Researcher: The target is a bacterial cupin domain-containing protein.

Target sequence: MSASIFTHLDDNHPGPWNPHPAFTGVSLKATLCGADTNNAFSAHLVRIDPGCVIGMHTHETQCELHEVAEGSGQCVLAGEVLDYAPGVSAVMPVGAAHEVRAGKNGLKILAKFVPPLV

Starting minibinder: GPVEWAKRAIELMEKSMKEGNFDFVAYLVVMAKDNVQADPEFQKDEEAIELLLEFLDKVGEGLKSGKLKFSKLQLKIYEEARKEVKKALKEVRQ

A model of the two together, with the target as the first chain:
Amino acid sequence: MSASIFTHLDDNHPGPWNPHPAFTGVSLKATLCGADTNNAFSAHLVRIDPGCVIGMHTHETQCELHEVAEGSGQCVLAGEVLDYAPGVSAVMPVGAAHEVRAGKNGLKILAKFVPPLV
Amino acid sequence: GPVEWAKRAIELMEKSMKEGNFDFVAYLVVMAKDNVQADPEFQKDEEAIELLLEFLDKVGEGLKSGKLKFSKLQLKIYEEARKEVKKALKEVRQ
């Protein structure tokens, strides 16, 4: 591991916000890649504009941790609905289909993937 | 839908490669792999899968020319994604 163990895990993290290819109003920014963590995990900022949705999807090889930083909304996982608000965290198990819906103030989520996504 | 996704991924990959945003190109490769492995709408859409192979061919061109650089993990992900997309194409054509 050649990189610093300190990084900004918020909007101040250097690098661009990248639009999601499918979901309007969804922006992504990797903050730690596998190379930064000795291949233990990757970390990502996820920003969802008001009323926008990350549609139903899966991660076939990673478990994903969501930690809600800002805003409000809902996650649909395995037919269950969890209200998202700051301080809420949820685990998306490997292969589990899930969807995230931003409320009127949008959502910002700190996401981690084990093993690393990239 | 799947065709629109694949076309958008090509556009984003080309833009990201020009900007030196190589980690996002790797993320798009992961998404392509997940789509053919887990999304039934993608799995049955031959045109979309063909576009994903085109997307991966362009990524490969960037890697060979030096316009794109991937870590060891990202190269492994790329090779796995190529295998999965080719497998998906073979399956949709039978």

Modeller: All structures and binding effects here are computed predictions, not measurements.

Researcher: The first mutant combines L28F, D34F and I77K. In binder helix 2, L28 rests against target P21 and D34 grazes target T58, H59 and E60; in helix 5, I77 brushes target L117 and V118. How does binding strength respond?

Modeller: Predicted strength falls sharply, so the starting design remains our baseline. The mutant cannot be placed reliably on the target, and no single edit can be blamed.

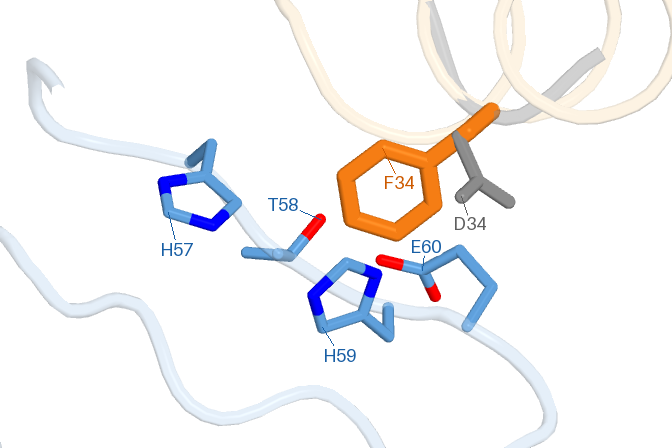
Binder D34F, overlaid on the baseline pose near target H57, T58, H59 and E60, with the old side chain gray, the new orange and target residues blue. Throughout, dashed lines are the polar contacts of just the one model drawn; a bond that most other predictions lack is treated as absent in the text.

Researcher: What happens with A38P, replacing a helix 2 alanine that touches target E60?

Modeller: Binding is expected to stay about level, and the baseline stands. The proline has no steady partner, while binder Y27 picks up target V118. The alanine's contact seems dispensable.

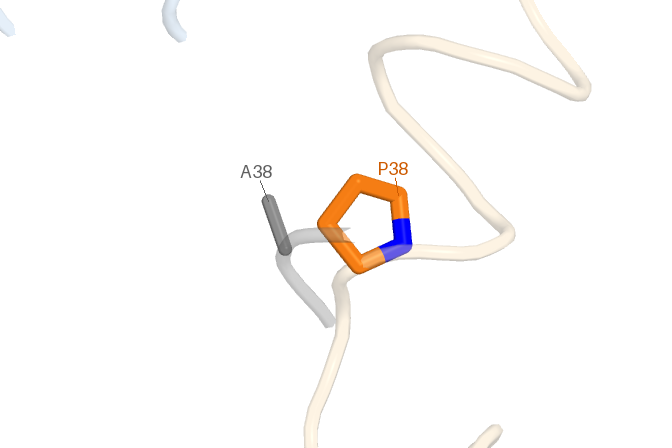
Binder A38P, with the old binder overlaid on the new pose and no target residue close enough to draw.

Researcher: Binder F24, in helix 2, lies against target N18. Briefly, F24H and binding?

Modeller: It impairs predicted binding severely, leaving no dependable bound arrangement. Histidine keeps a ring but is smaller and more polar, so this spot may need phenylalanine's broad nonpolar face.

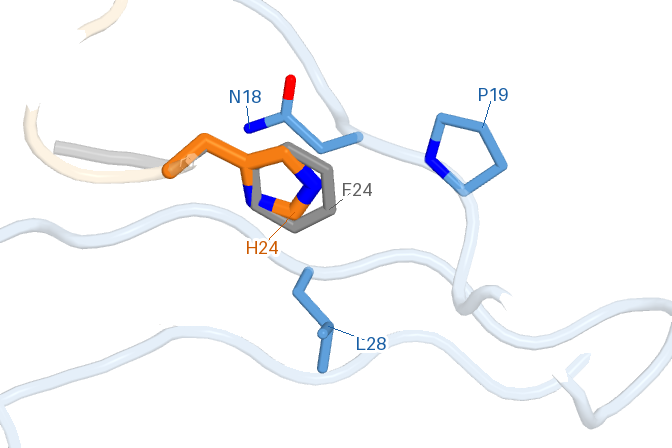
Binder F24H beside target N18, P19 and L28.

Researcher: Binder R8, in helix 1, leans on target P21. What is the net effect of R8E?

Modeller: A net loss in modelled binding. Glutamate still reaches target P21, so the contacts don't explain it, though the charge reversal may matter.

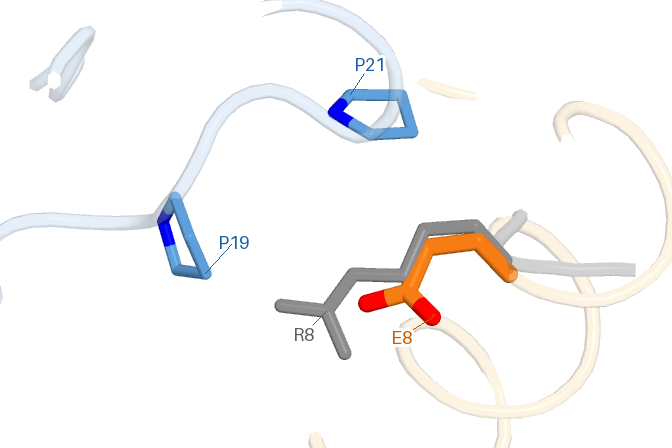
Binder R8E beside target P19 and P21.

Researcher: Binder L12, in helix 1, covers target P19 and P21, loop residue N21 hydrogen-bonds to target N18, and D34 skims target T58 to E60. Would L12Q, N21K and D34N together strengthen binding?

Modeller: No, it is predicted to weaken greatly, and no convincing complex emerges. Losing a nonpolar contact or a hydrogen bond could contribute, but these edits cannot be separated here.

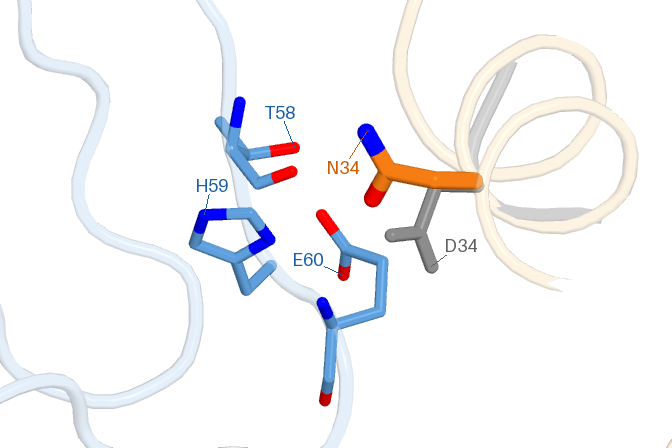
Binder D34N, overlaid on the baseline pose near target T58, H59 and E60.

Researcher: Along binder helix 2, F24, L28 and V30 meet target N18, P21 and L117, respectively. What is the impact of combining F24Y, L28F and V30P?

Modeller: Computed binding strength drops steeply, and the binder's placement becomes uncertain. Proline may disrupt the helix, and the larger side chains may crowd the interface, but neither explanation is isolated.

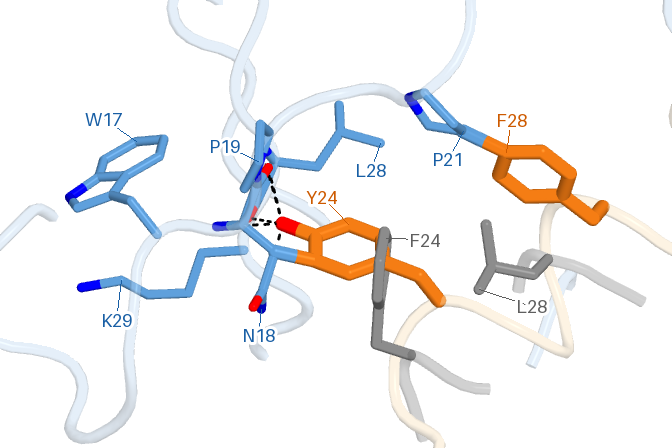
Binder F24Y and L28F among target W17, N18, P19, P21, L28 and K29.

Researcher: Back at binder R8, against target P21, what happens with R8K?

Modeller: Predicted binding holds about level, so the baseline keeps arginine. Lysine preserves the contact. Since glutamate does too and fares worse, a long, positively charged side chain seems preferred.

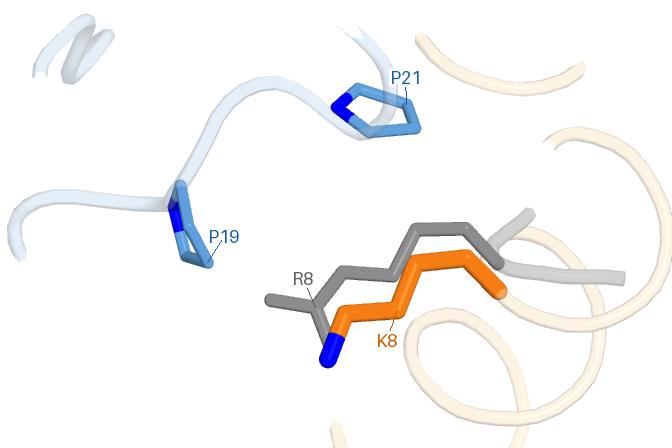
Binder R8K beside target P19 and P21.

Researcher: Binder A26, in helix 2, sits against target V118. A26N and binding?

Modeller: The edit impairs it in the prediction. Asparagine only grazes target L117 and V118, and binder D23 loses target C33. Further along, binder K33 hydrogen-bonds to target T61, D34 bonds to the backbone of target E60, and Q37 touches that same glutamate. These additions do not compensate, perhaps because a small nonpolar residue fits the target's valine better.

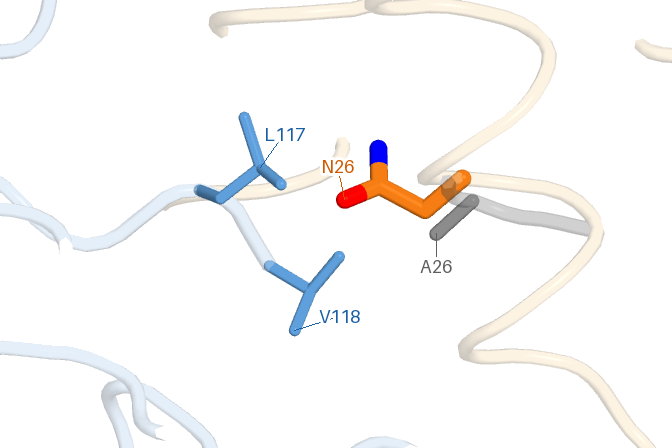
Binder A26N beside target L117 and V118.

Researcher: What is the net effect of L12Y, where the binder's leucine meets target P19 and P21?

Modeller: Essentially none on computed binding, so leucine stays. Tyrosine touches both prolines, and binder R8 gains a hydrogen bond to the backbone of target P21. An aromatic ring apparently covers this surface about as well as leucine.

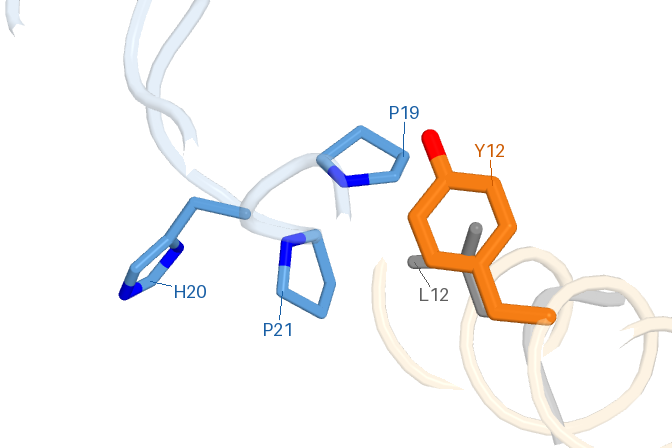
Binder L12Y beside target P19, H20 and P21.

Researcher: If the binder carried F24L, replacing the ring against target N18, would binding get stronger?

Modeller: No, it is expected to weaken drastically, with no trustworthy placement on the target. Alongside F24H, this suggests that neither a ring nor hydrophobicity alone suffices. Phenylalanine supplies both.

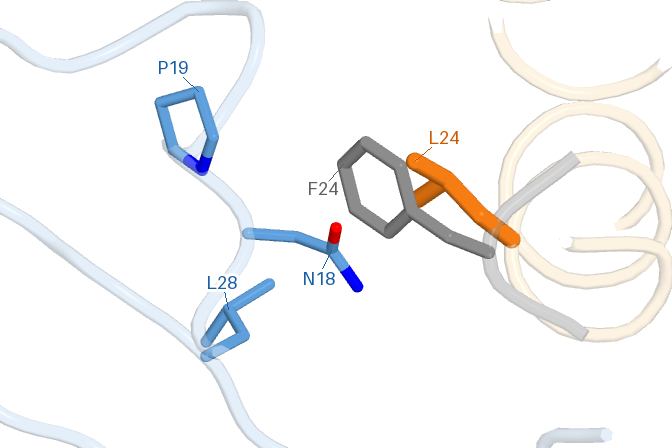
Binder F24L beside target N18, P19 and L28.

Researcher: Binder Y27, in helix 2, contacts target L28 and L117. What does Y27E do to binding strength?

Modeller: Predicted strength increases, and this mutant becomes the baseline. Glutamate lies against target V118 instead. That swap doesn't readily explain the gain, though the bulky tyrosine may have fitted awkwardly.

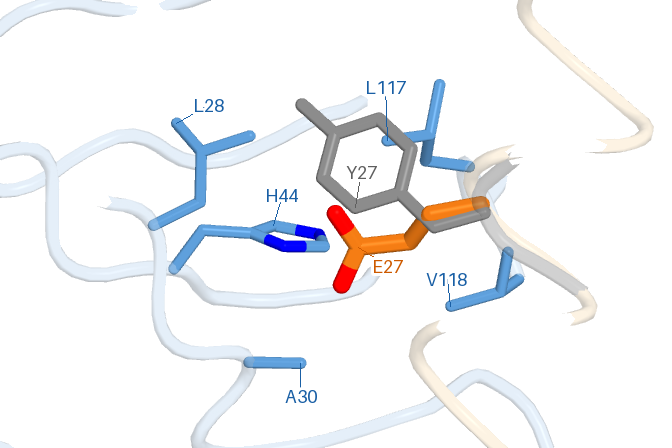
Binder Y27E among target L28, A30, H44, L117 and V118.

Researcher: Binder D23, early in helix 2, touches target C33. What happens when D23F is added?

Modeller: Modelled binding deteriorates, so aspartate stays. Phenylalanine reaches target A30, L32, C33 and V118, and binder E27 gains a hydrogen bond to target H44. The added contacts leave the loss unexplained; touching more of the target need not mean fitting better.

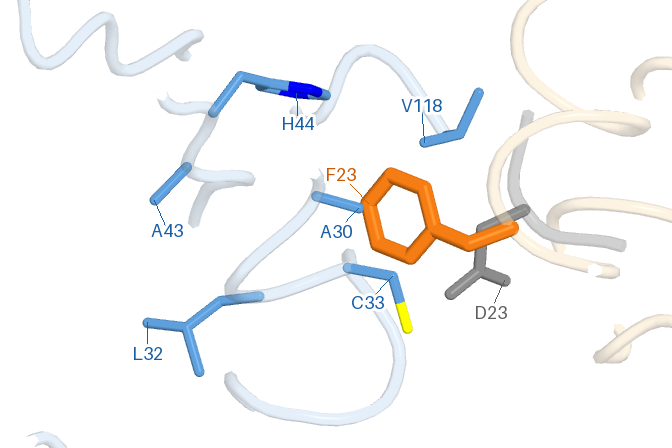
Binder D23F among target A30, L32, C33, A43, H44 and V118.

Researcher: Binder L28 rests on target P21. Briefly, L28F as the only edit to this baseline?

Modeller: It badly impairs predicted binding, and no reliable complex forms in the model. The larger, rigid ring probably lacks room against the proline. This could account for the earlier losses involving L28F, though it doesn't clear the accompanying edits.

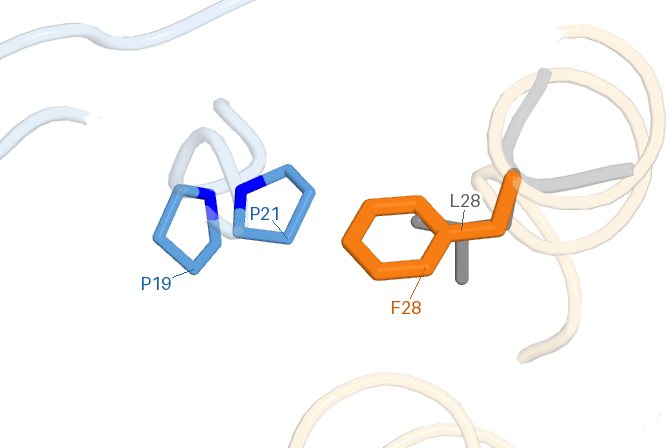
Binder L28F, overlaid on the baseline pose near target P19 and P21.

Researcher: And the net effect of L12E, replacing the binder leucine over target P19 and P21?

Modeller: A net loss in expected binding. Glutamate loses target P21 and only brushes P19. With leucine and tyrosine both tolerated, the proline rings seem to favor a sizeable nonpolar surface over a carboxylate.

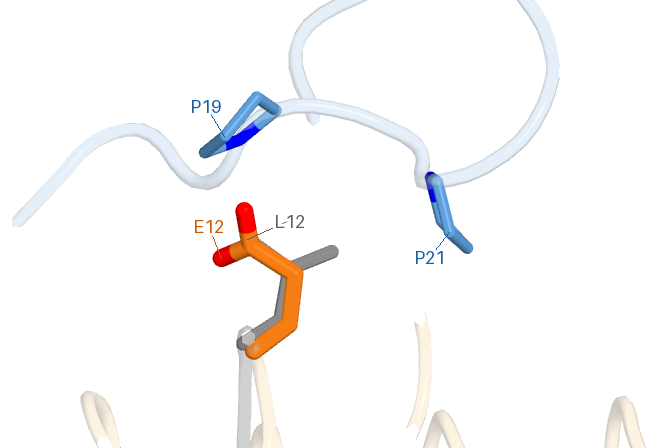
Binder L12E beside target P19 and P21.

Researcher: Binder E27 currently lies against target V118. Would E27D strengthen binding?

Modeller: No, predicted binding is far weaker, so glutamate stays. Aspartate touches and hydrogen-bonds to target H44 but gives up V118. The charge is unchanged, so the reach of glutamate's extra methylene probably matters.

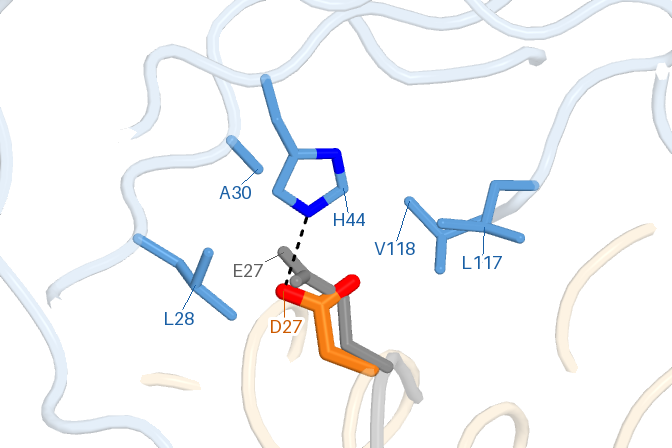
Binder E27D among target L28, A30, H44, L117 and V118.

Researcher: In this baseline, binder D34 sits against target E60. What is the impact of D34E?

Modeller: Computed binding strength increases, and D34E joins Y27E in the baseline. Glutamate hydrogen-bonds to target H59. Its extra length may let the carboxylate find a partner while easing repulsion from target E60.

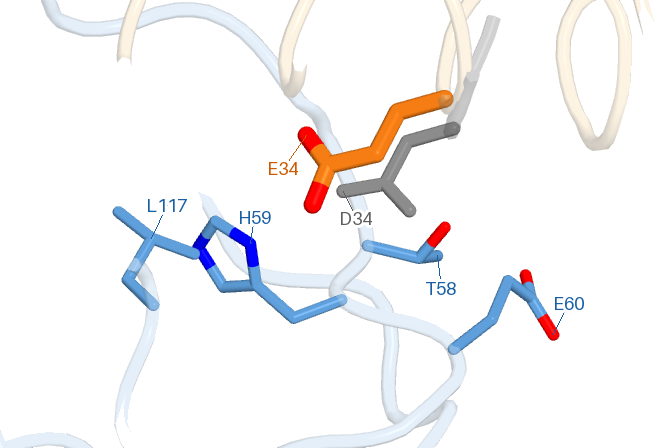
Binder D34E near target T58, H59, E60 and L117.

Researcher: Binder S16, in helix 1, has no consistent target contact, loop residue N21 hydrogen-bonds to target N18, and D23 touches target C33. What happens with S16N, N21H and D23K together?

Modeller: Binding is predicted to improve, and all three enter the baseline. Binder N16 now supplies the hydrogen bond to target N18, while H21 rests on target P16. Binder K23 lies along target A30 and C33, hydrogen-bonds to the backbone of target T31 and forms a salt bridge with target D36.

Elsewhere, binder F24 gains target L28, and binder E27 touches and hydrogen-bonds to target H44. Binder L12 loses target P21, and binder E34 loses its bond to target H59. Lysine's nonpolar stem and charged tip plausibly suit its mixed surroundings, but no edit can take the credit alone.

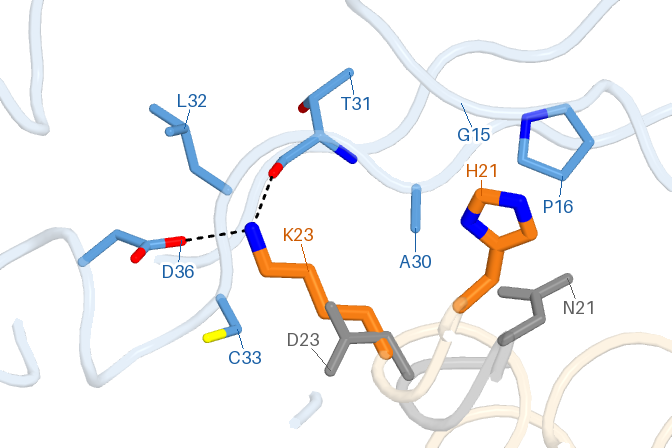
Binder D23K and N21H near target G15, P16, A30, T31, L32, C33 and D36.

Researcher: Which design is best overall?

Modeller: The one carrying S16N, N21H, D23K, Y27E and D34E. Its predicted binding is far better than the starting design's, and its interface is modelled with confidence.

Final sequence: GPVEWAKRAIELMEKNMKEGHFKFVAELVVMAKENVQADPEFQKDEEAIELLLEFLDKVGEGLKSGKLKFSKLQLKIYEEARKEVKKALKEVRQ

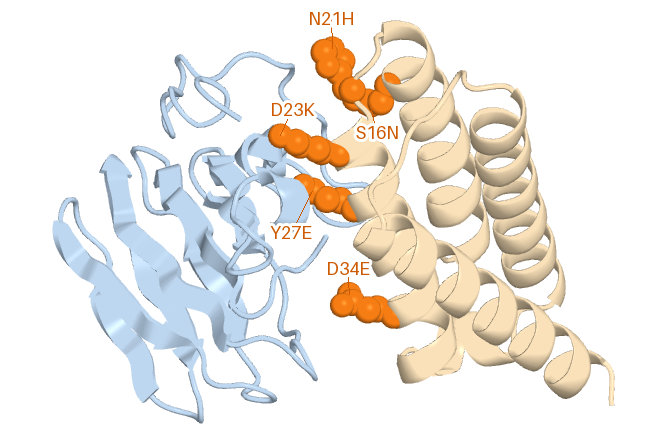
The whole final complex, with the target pale blue, the binder pale orange and side chains that differ from the start as orange spheres.

Researcher: What does this target want from a binder?

Modeller: The predictions favor closely fitted, largely nonpolar cover for two target loops. Binder W5, R8, L12, F24, L28 and M31 meet the target stretch from N18 to A22. Binder position 24 favors phenylalanine and 28 leucine, while 12 accepts leucine or tyrosine and 8 arginine or lysine. Binder A26, V30, L73, Q74 and I77 meet target P116 to V118, with small alanine preferred over asparagine at 26. The other positions in these groups are never varied alone, so their preferences remain open.

Around that cover, the predictions favor polar side chains with enough reach. Glutamate at binder 27 spans target H44 and V118. Glutamate also beats aspartate at binder 34, although its hydrogen bond does not persist in the final design. Binder N16, H21 and K23 are favored as a set, engaging target N18, P16 and the region from A30 to D36.

On the binder, the predictions argue most strongly against histidine or leucine at 24, phenylalanine at 28 and aspartate at 27. They also disfavor glutamate at 8 or 12, beside the target's prolines, and phenylalanine at 23, despite its extra contacts.